# Recognition of the Miro Domain of Rat Mitochondrial Rho GTPase 2 by a Nanobody

A surface that mixes nonpolar side chains with charges of both signs poses a double problem: a partner must cover the hydrocarbon while compensating any polar groups that it removes from water. This site on the Miro domain of rat mitochondrial Rho GTPase 2 was such a surface, with prolines, valines and leucines lying among acidic and basic residues on helices and loops.

Target sequence: RSVLMCKVLGARGVGKSAFLQAFLGHSLGEARDRDAPEKLPTHTINTVRVSGQEKYLILCEVNADSLLDTSLDTTCDVACLMFDSSDPETFVQCATIYKRYYMDGQTPCLFISSKADLPEGVAPPGLSPAEFCRRHRLPAPASFSCLGPAQSSIDVFTQLATMATF

Starting nanobody sequence: EVQLVESGGGLVQPGGSLRLSCAASGFTFGKYFMSWVRQAPGKGLEWVAVIGRGGILIDYVDSVKGRFTISRDNAKKSLYLQMNSLRAEDTAVYYCARYSYDSGRRYYYMDVRGQGTLVTVSS

Here is the predicted structure of the unmutated complex.
Amino acid sequence: RSVLMCKVLGARGVGKSAFLQAFLGHSLGEARDRDAPEKLPTHTINTVRVSGQEKYLILCEVNADSLLDTSLDTTCDVACLMFDSSDPETFVQCATIYKRYYMDGQTPCLFISSKADLPEGVAPPGLSPAEFCRRHRLPAPASFSCLGPAQSSIDVFTQLATMATF
Amino acid sequence: EVQLVESGGGLVQPGGSLRLSCAASGFTFGKYFMSWVRQAPGKGLEWVAVIGRGGILIDYVDSVKGRFTISRDNAKKSLYLQMNSLRAEDTAVYYCARYSYDSGRRYYYMDVRGQGTLVTVSS
């Protein structure tokens, strides 16, 4: 497949819009700068290289405030569950989304922690992000930082596209 | 005022089953994460299972996964632990625990624990 869909789910304020904006800048030299500062879209598309092949990856923002909406379309090729590492309530929301919509399905899921510059919050026992992911045989949470996009950490966009390809 | 009272412990043979109950009073039960924790003789406190406010978010320590089931009934203000396929290493005092969220410090903590109920798994 040459076009992959990633839904980016999480509470308002965890950094979903910044994540989509960073993705717009992923392939510099395209007309991404003209789209980023005026209005942040809820969908964005860019190219990602997977095993030497270019693929289109679509990121679609979904707010966790819609958890009560049972008609929510969670269908995607890979789910990104974004939480603020300083606020365990945002992780609790992501873990709830995972359990409700993805745990018994076949869609790959990646948890992404944001705001690592703030003190890490304390989750309920058994529900720390790293422990939760380990127990559910998910990849360890990846980090995303607004302070230094795509430089000091793993290339999360490539990871998402790779997971969506398998 | 705020109370958690465990019951259902006892002596059981390996492979047997027990159902623990926890009756809560003095607070709005459905607003809190609840947990079962246990303490084996001569050991520290070990988290066993957690259940979220709406009963959807559930997790277990690896050693009991597939054998134990946590559940809650918010209308009856009760927490349960169904323990199947019991093993000698499950011998412990089991406590019902309530967790509160401190929004100012951004952490969850155990603020209330019951007196416990003893489970002994022995031939």

Every structure and binding outcome described here was computed rather than measured. A script chose the mutations, and each mutant was compared with the parent sequence, the best design up to that point. Residues are numbered sequentially along each chain, not by an antibody convention.

## Ile58Tyr

With Ile58Tyr, predicted binding stayed about where it was, and the parent sequence was retained. This CDR2 position hydrogen-bonded to target Lys99 through its backbone before and after, which probably made the side chain's identity unimportant.

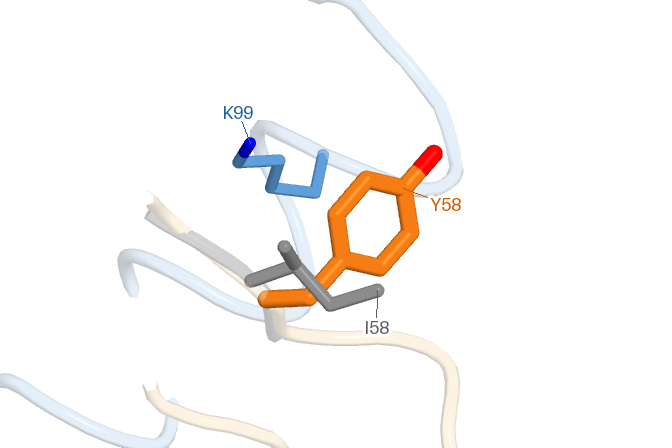
Ile58Tyr beside target Lys99, with the old side chain gray, the new one orange and target residues blue. The close-ups each come from a single predicted structure, whose polar contacts are dashed; the text follows the consensus of the predictions, so the two can differ.

## Val50Ile/Leu57Asn/Tyr108Phe

In silico, this mutant's affinity declined relative to the parent sequence. In CDR2, Ile50 shifted from target Leu127 to Pro125, while Asn57 exchanged packing against target Ala95 and Lys99 for a hydrogen bond to Thr96. In CDR3, Phe108 lacked the hydroxyl that had bonded to target Glu89. Any of these changes could have been responsible.

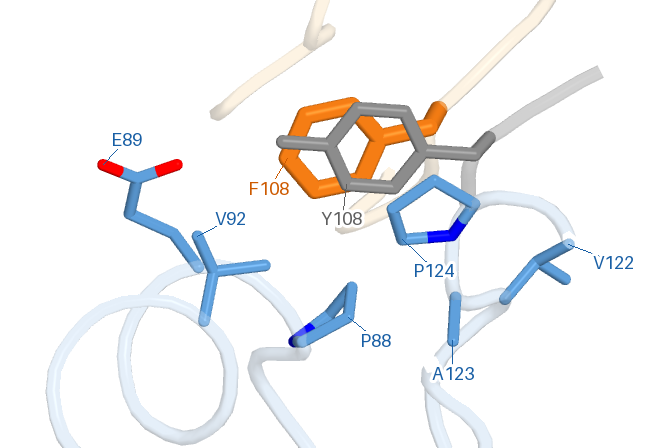
Tyr108Phe among target Pro88, Glu89, Val92 and Val122 to Pro124.

## Arg53Tyr/Tyr107Leu/Tyr108Arg

The modelled interaction lost a great deal of strength against the parent sequence. No reliable binding geometry emerged, so only the old contacts were informative. Arg53 and Tyr108 had both made polar bonds to target Glu89, and Tyr107 had rested on target Val122. Replacing the Tyr108 ring, which lay against target Pro88 and Pro124, with a charge may have contributed.

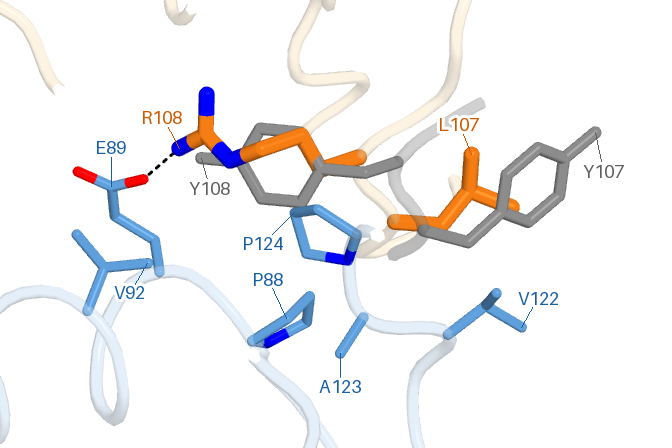
Tyr108Arg and Tyr107Leu, with target Pro88, Glu89, Val92 and Val122 to Pro124.

## Arg53Lys

Built from the same parent sequence, Arg53Lys was the weaker predicted binder. The CDR2 arginine had formed a salt bridge with target Glu89, whereas lysine found no lasting partner. Positive charge alone was apparently insufficient, perhaps because lysine is shorter and offers fewer hydrogen-bonding geometries.

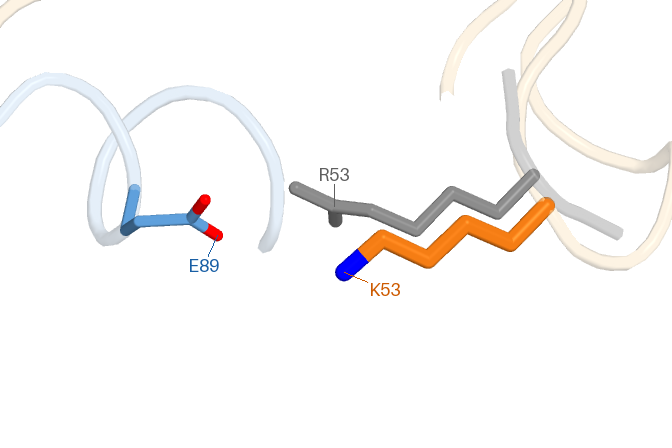
Arg53Lys and target Glu89.

## Tyr99His/Arg106Gly/Tyr107Arg

The verdict on this CDR3 mutant was far poorer predicted binding. It could not be placed on the target with confidence. In the parent sequence, Tyr99 had touched target Pro125, Tyr107 had touched target Val122, and Arg106 had hydrogen-bonded to target Ser86 and the Val122 backbone. Glycine may have loosened the loop, although its effect was not isolated.

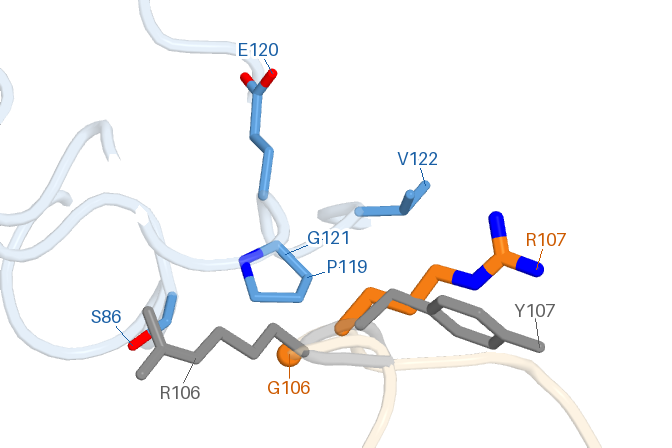
Arg106Gly and Tyr107Arg, with the old binder laid onto the new pose near target Ser86 and Pro119 to Val122.

## Phe33Met/Gly52Tyr/Tyr107Arg

With these mutations, predicted binding improved, and the mutant became the parent sequence. Where Gly52 in CDR2 had made no stable contact, tyrosine lay against target Leu67 and Val92 and hydrogen-bonded to Glu89. Met33 in CDR1 kept target Pro124 and Leu127, and Arg107 still met target Val122. The added aromatic surface was a plausible cause, but the credit belonged to the set.

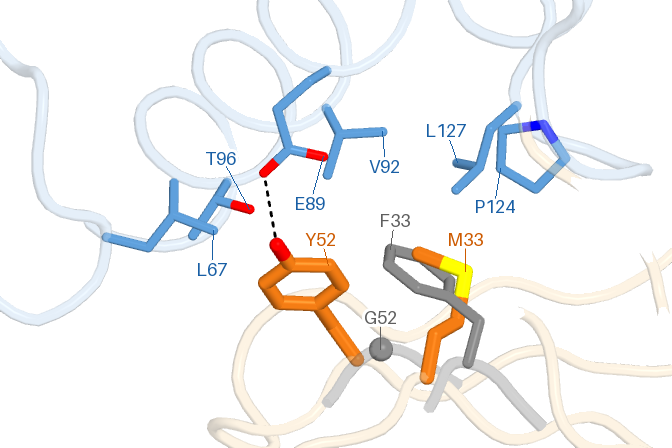
Phe33Met and Gly52Tyr among target Leu67, Glu89, Val92, Thr96, Pro124 and Leu127.

## Phe29Ile

In silico, affinity improved over the parent sequence, and Phe29Ile was carried forward. Neither residue at this CDR1 position steadily touched the target, so direct contact did not explain the gain. Elsewhere, Asp59 gained a salt bridge to target Lys99, and the Tyr60 backbone recovered a hydrogen bond to target Arg135, suggesting an indirect adjustment.

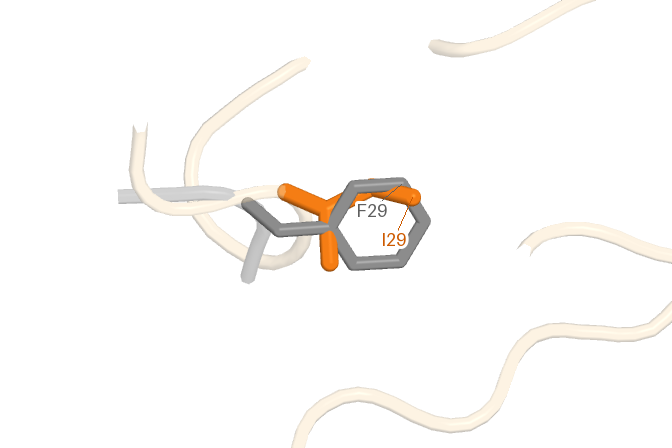
Phe29Ile, with no target residue near enough to draw.

## Met33Ile/Tyr99His/Gly104Ser

The computed interaction weakened sharply against the parent sequence. Met33 had covered target Pro124 and Leu127, but isoleucine only grazed Pro124. His99 kept target Pro125, and position 104 remained out of contact. A β-branched residue may have fitted position 33 poorly, and Tyr52 also lost its bond to target Glu89.

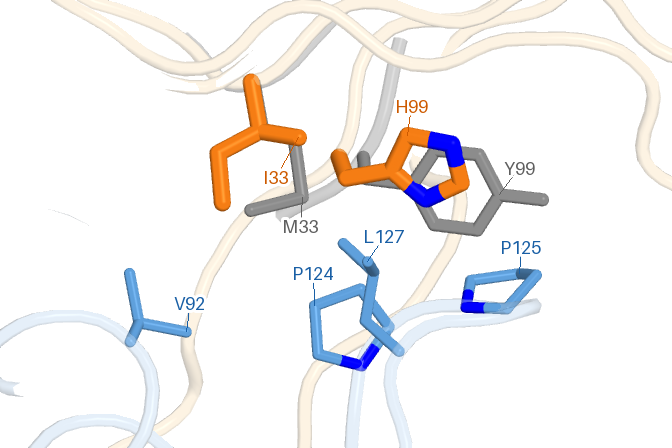
Met33Ile and Tyr99His, with target Val92, Pro124, Pro125 and Leu127.

## Thr28Asp/Gly54Asp/Gly55Asp

This mutant was a stronger predicted binder than the parent sequence from which it was built, and replaced it. Asp54 in CDR2 reached target Leu68, while Asp28 and Asp55 made no persistent contact. Arg53 gained target Thr96 and Tyr108 gained target Val92, although Tyr52 lost its bond to target Glu89. No new aspartate formed a salt bridge with the target, so the benefit may have come from loop shape.

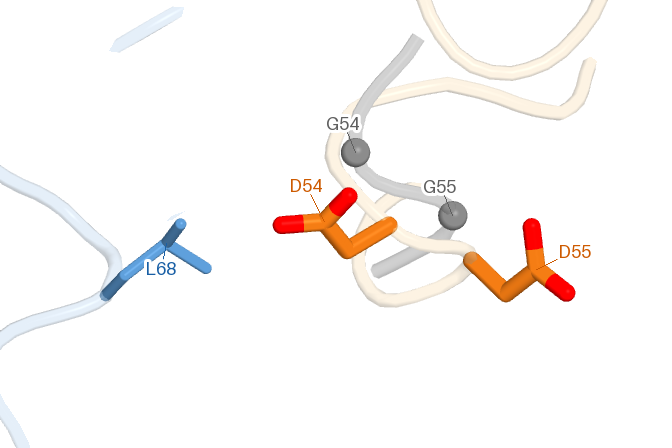
Gly54Asp and Gly55Asp near target Leu68.

## Arg53Gln/Ile58Lys/Arg106Leu

The result here was about the same predicted binding, and the parent sequence stood. Gln53 gave up the salt bridge to target Glu89 but kept Thr96 and added Leu67. Leu106 lost polar bonds to target Asp84 and Ser86, yet the backbone hydrogen bonds of binder positions 58 and 106 survived. Both arginines thus seemed replaceable in this combination.

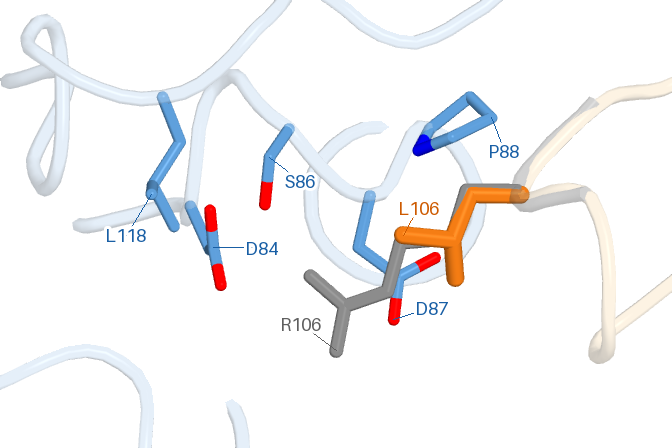
Arg106Leu beside target Asp84, Ser86, Asp87, Pro88 and Leu118.

## Arg53Thr/Tyr101Ile/Arg107Ile

For this mutant, predicted binding worsened. Thr53 held neither target Glu89 nor Thr96. In CDR3, Ile101 lost the tyrosine's hydrogen bond to target Asp87 and merely brushed Pro88 and Glu89, while Ile107 retained target Val122. The shorter side chains at 53 and 101 probably lacked reach.

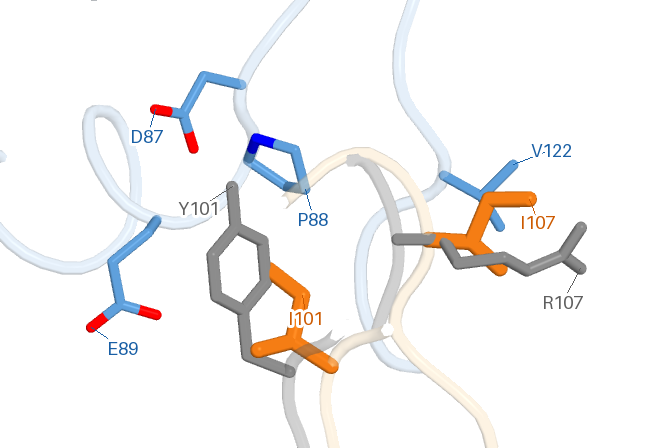
Tyr101Ile and Arg107Ile, with target Asp87, Pro88, Glu89 and Val122.

## Arg53Pro

In silico, affinity fell far below that of the parent sequence. Proline lost the arginine's contacts with target Glu89 and Thr96, and nearby Asp54 and Ile56 parted from target Leu68 and Arg100, respectively. Its constrained backbone may have distorted CDR2.

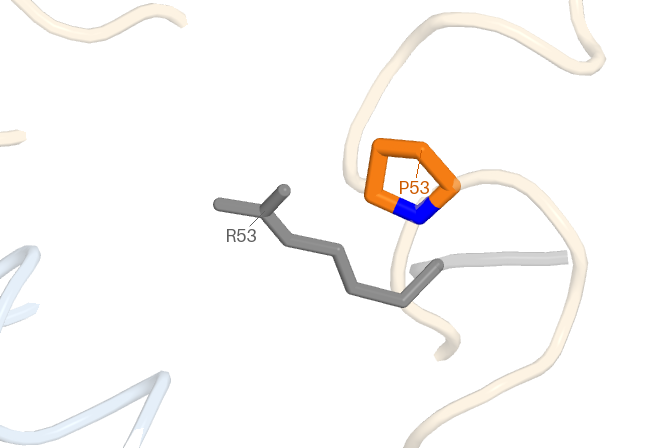
Arg53Pro, with the old binder laid onto the new pose and no target residue near enough to draw.

## Tyr99Leu/Arg106Asn/Tyr108Asn

The predicted interaction lost much of the parent sequence's strength. The complex was too uncertain for new contacts to be assigned. The mutations removed rings that had covered target Pro88, Pro124 and Pro125, along with the charge paired with target Asp84, plausibly leaving CDR3 too little to grip with.

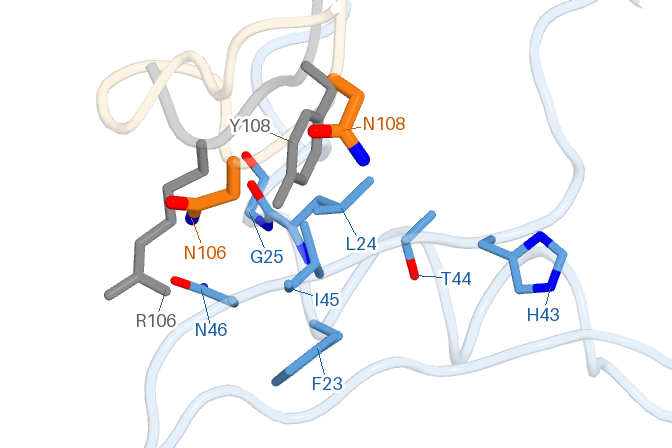
Arg106Asn and Tyr108Asn, with the old binder laid onto the new pose near target Phe23 to Gly25 and His43 to Asn46.

## Ile56Trp/Tyr101Arg/Tyr108Trp

Derived from the same parent sequence, this mutant was the weaker binder in the prediction. Trp56 added contact with the target's own Tyr101, and binder Arg101 formed a salt bridge with target Asp87 but left Pro88. Trp108 lost target Glu89 and Val92, and Arg106 lost its bonds to target Asp84 and Ser86. The losses apparently outweighed the gains.

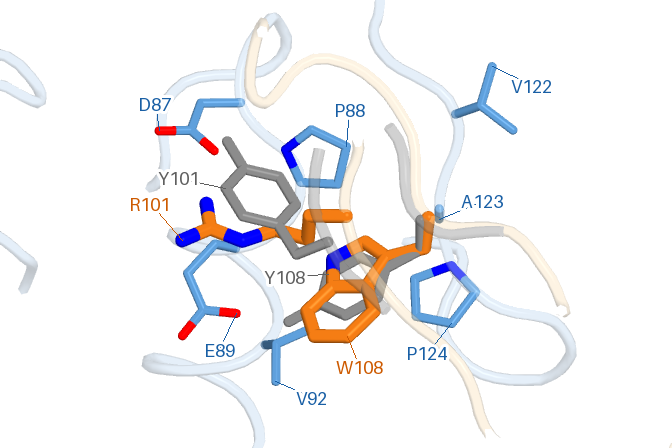
Tyr108Trp and Tyr101Arg among target Asp87 to Glu89, Val92 and Val122 to Pro124.

## Tyr99His

Taken alone, Tyr99His was predicted to bind about equally well, and it was not adopted. Histidine lay against target Pro125 as tyrosine had, so a smaller ring seemed sufficient. The large losses in earlier mutants containing it therefore probably depended on the accompanying mutations, although their parent sequences differed.

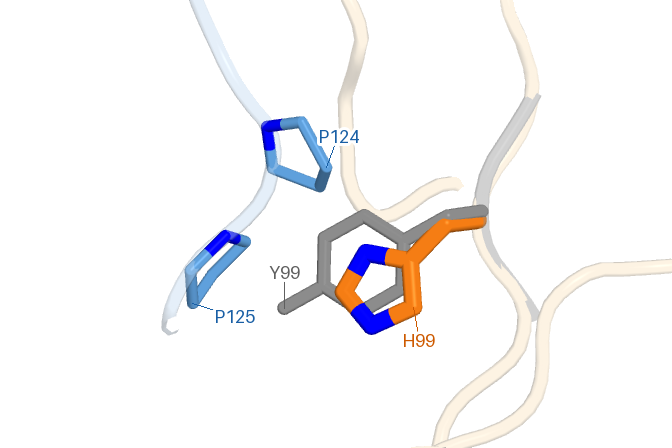
Tyr99His beside target Pro124 and Pro125.

## The resulting design and the site's preferences

The best design was Thr28Asp/Phe29Ile/Phe33Met/Gly52Tyr/Gly54Asp/Gly55Asp/Tyr107Arg, which had a confidently modelled interface and far better predicted binding than the starting nanobody.

Final sequence: EVQLVESGGGLVQPGGSLRLSCAASGFDIGKYMMSWVRQAPGKGLEWVAVIYRDDILIDYVDSVKGRFTISRDNAKKSLYLQMNSLRAEDTAVYYCARYSYDSGRRRYYMDVRGQGTLVTVSS

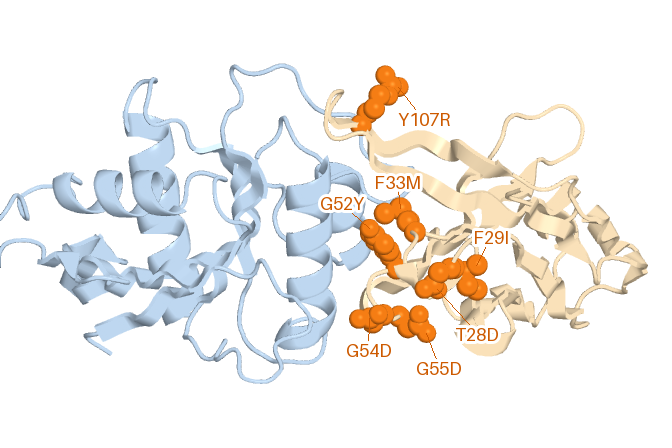
The final complex, with the target pale blue, the binder pale orange and side chains that differ from the start as orange spheres.

The predictions favored nonpolar cover for target Val92, Pro124, Pro125 and Leu127, supplied by binder Met33, Trp47, Val50, Tyr52, Leu57 and a ring at 99. Around target Asp87, Pro88 and Glu89, they favored tyrosines at binder positions 101 and 108, which combined packing with hydrogen bonding. Binder Asp59 and Asp62, never varied, complemented target Lys99, Arg134 and Arg135. Position 53 appeared to need a side chain that stayed in contact, as arginine did and glutamine did in one combination. Ile29 and the aspartate set at 28, 54 and 55 were also favored, perhaps indirectly.

Positions 58 and 106 tolerated substitutions that preserved their backbone bonds, and 107 accepted tyrosine or arginine. The predictions disfavored lysine and especially proline at 53. With less certainty, because the mutations came in groups, they also argued against isoleucine at 33, glycine or asparagine at 106, and replacing Tyr101 or Tyr108 of the binder.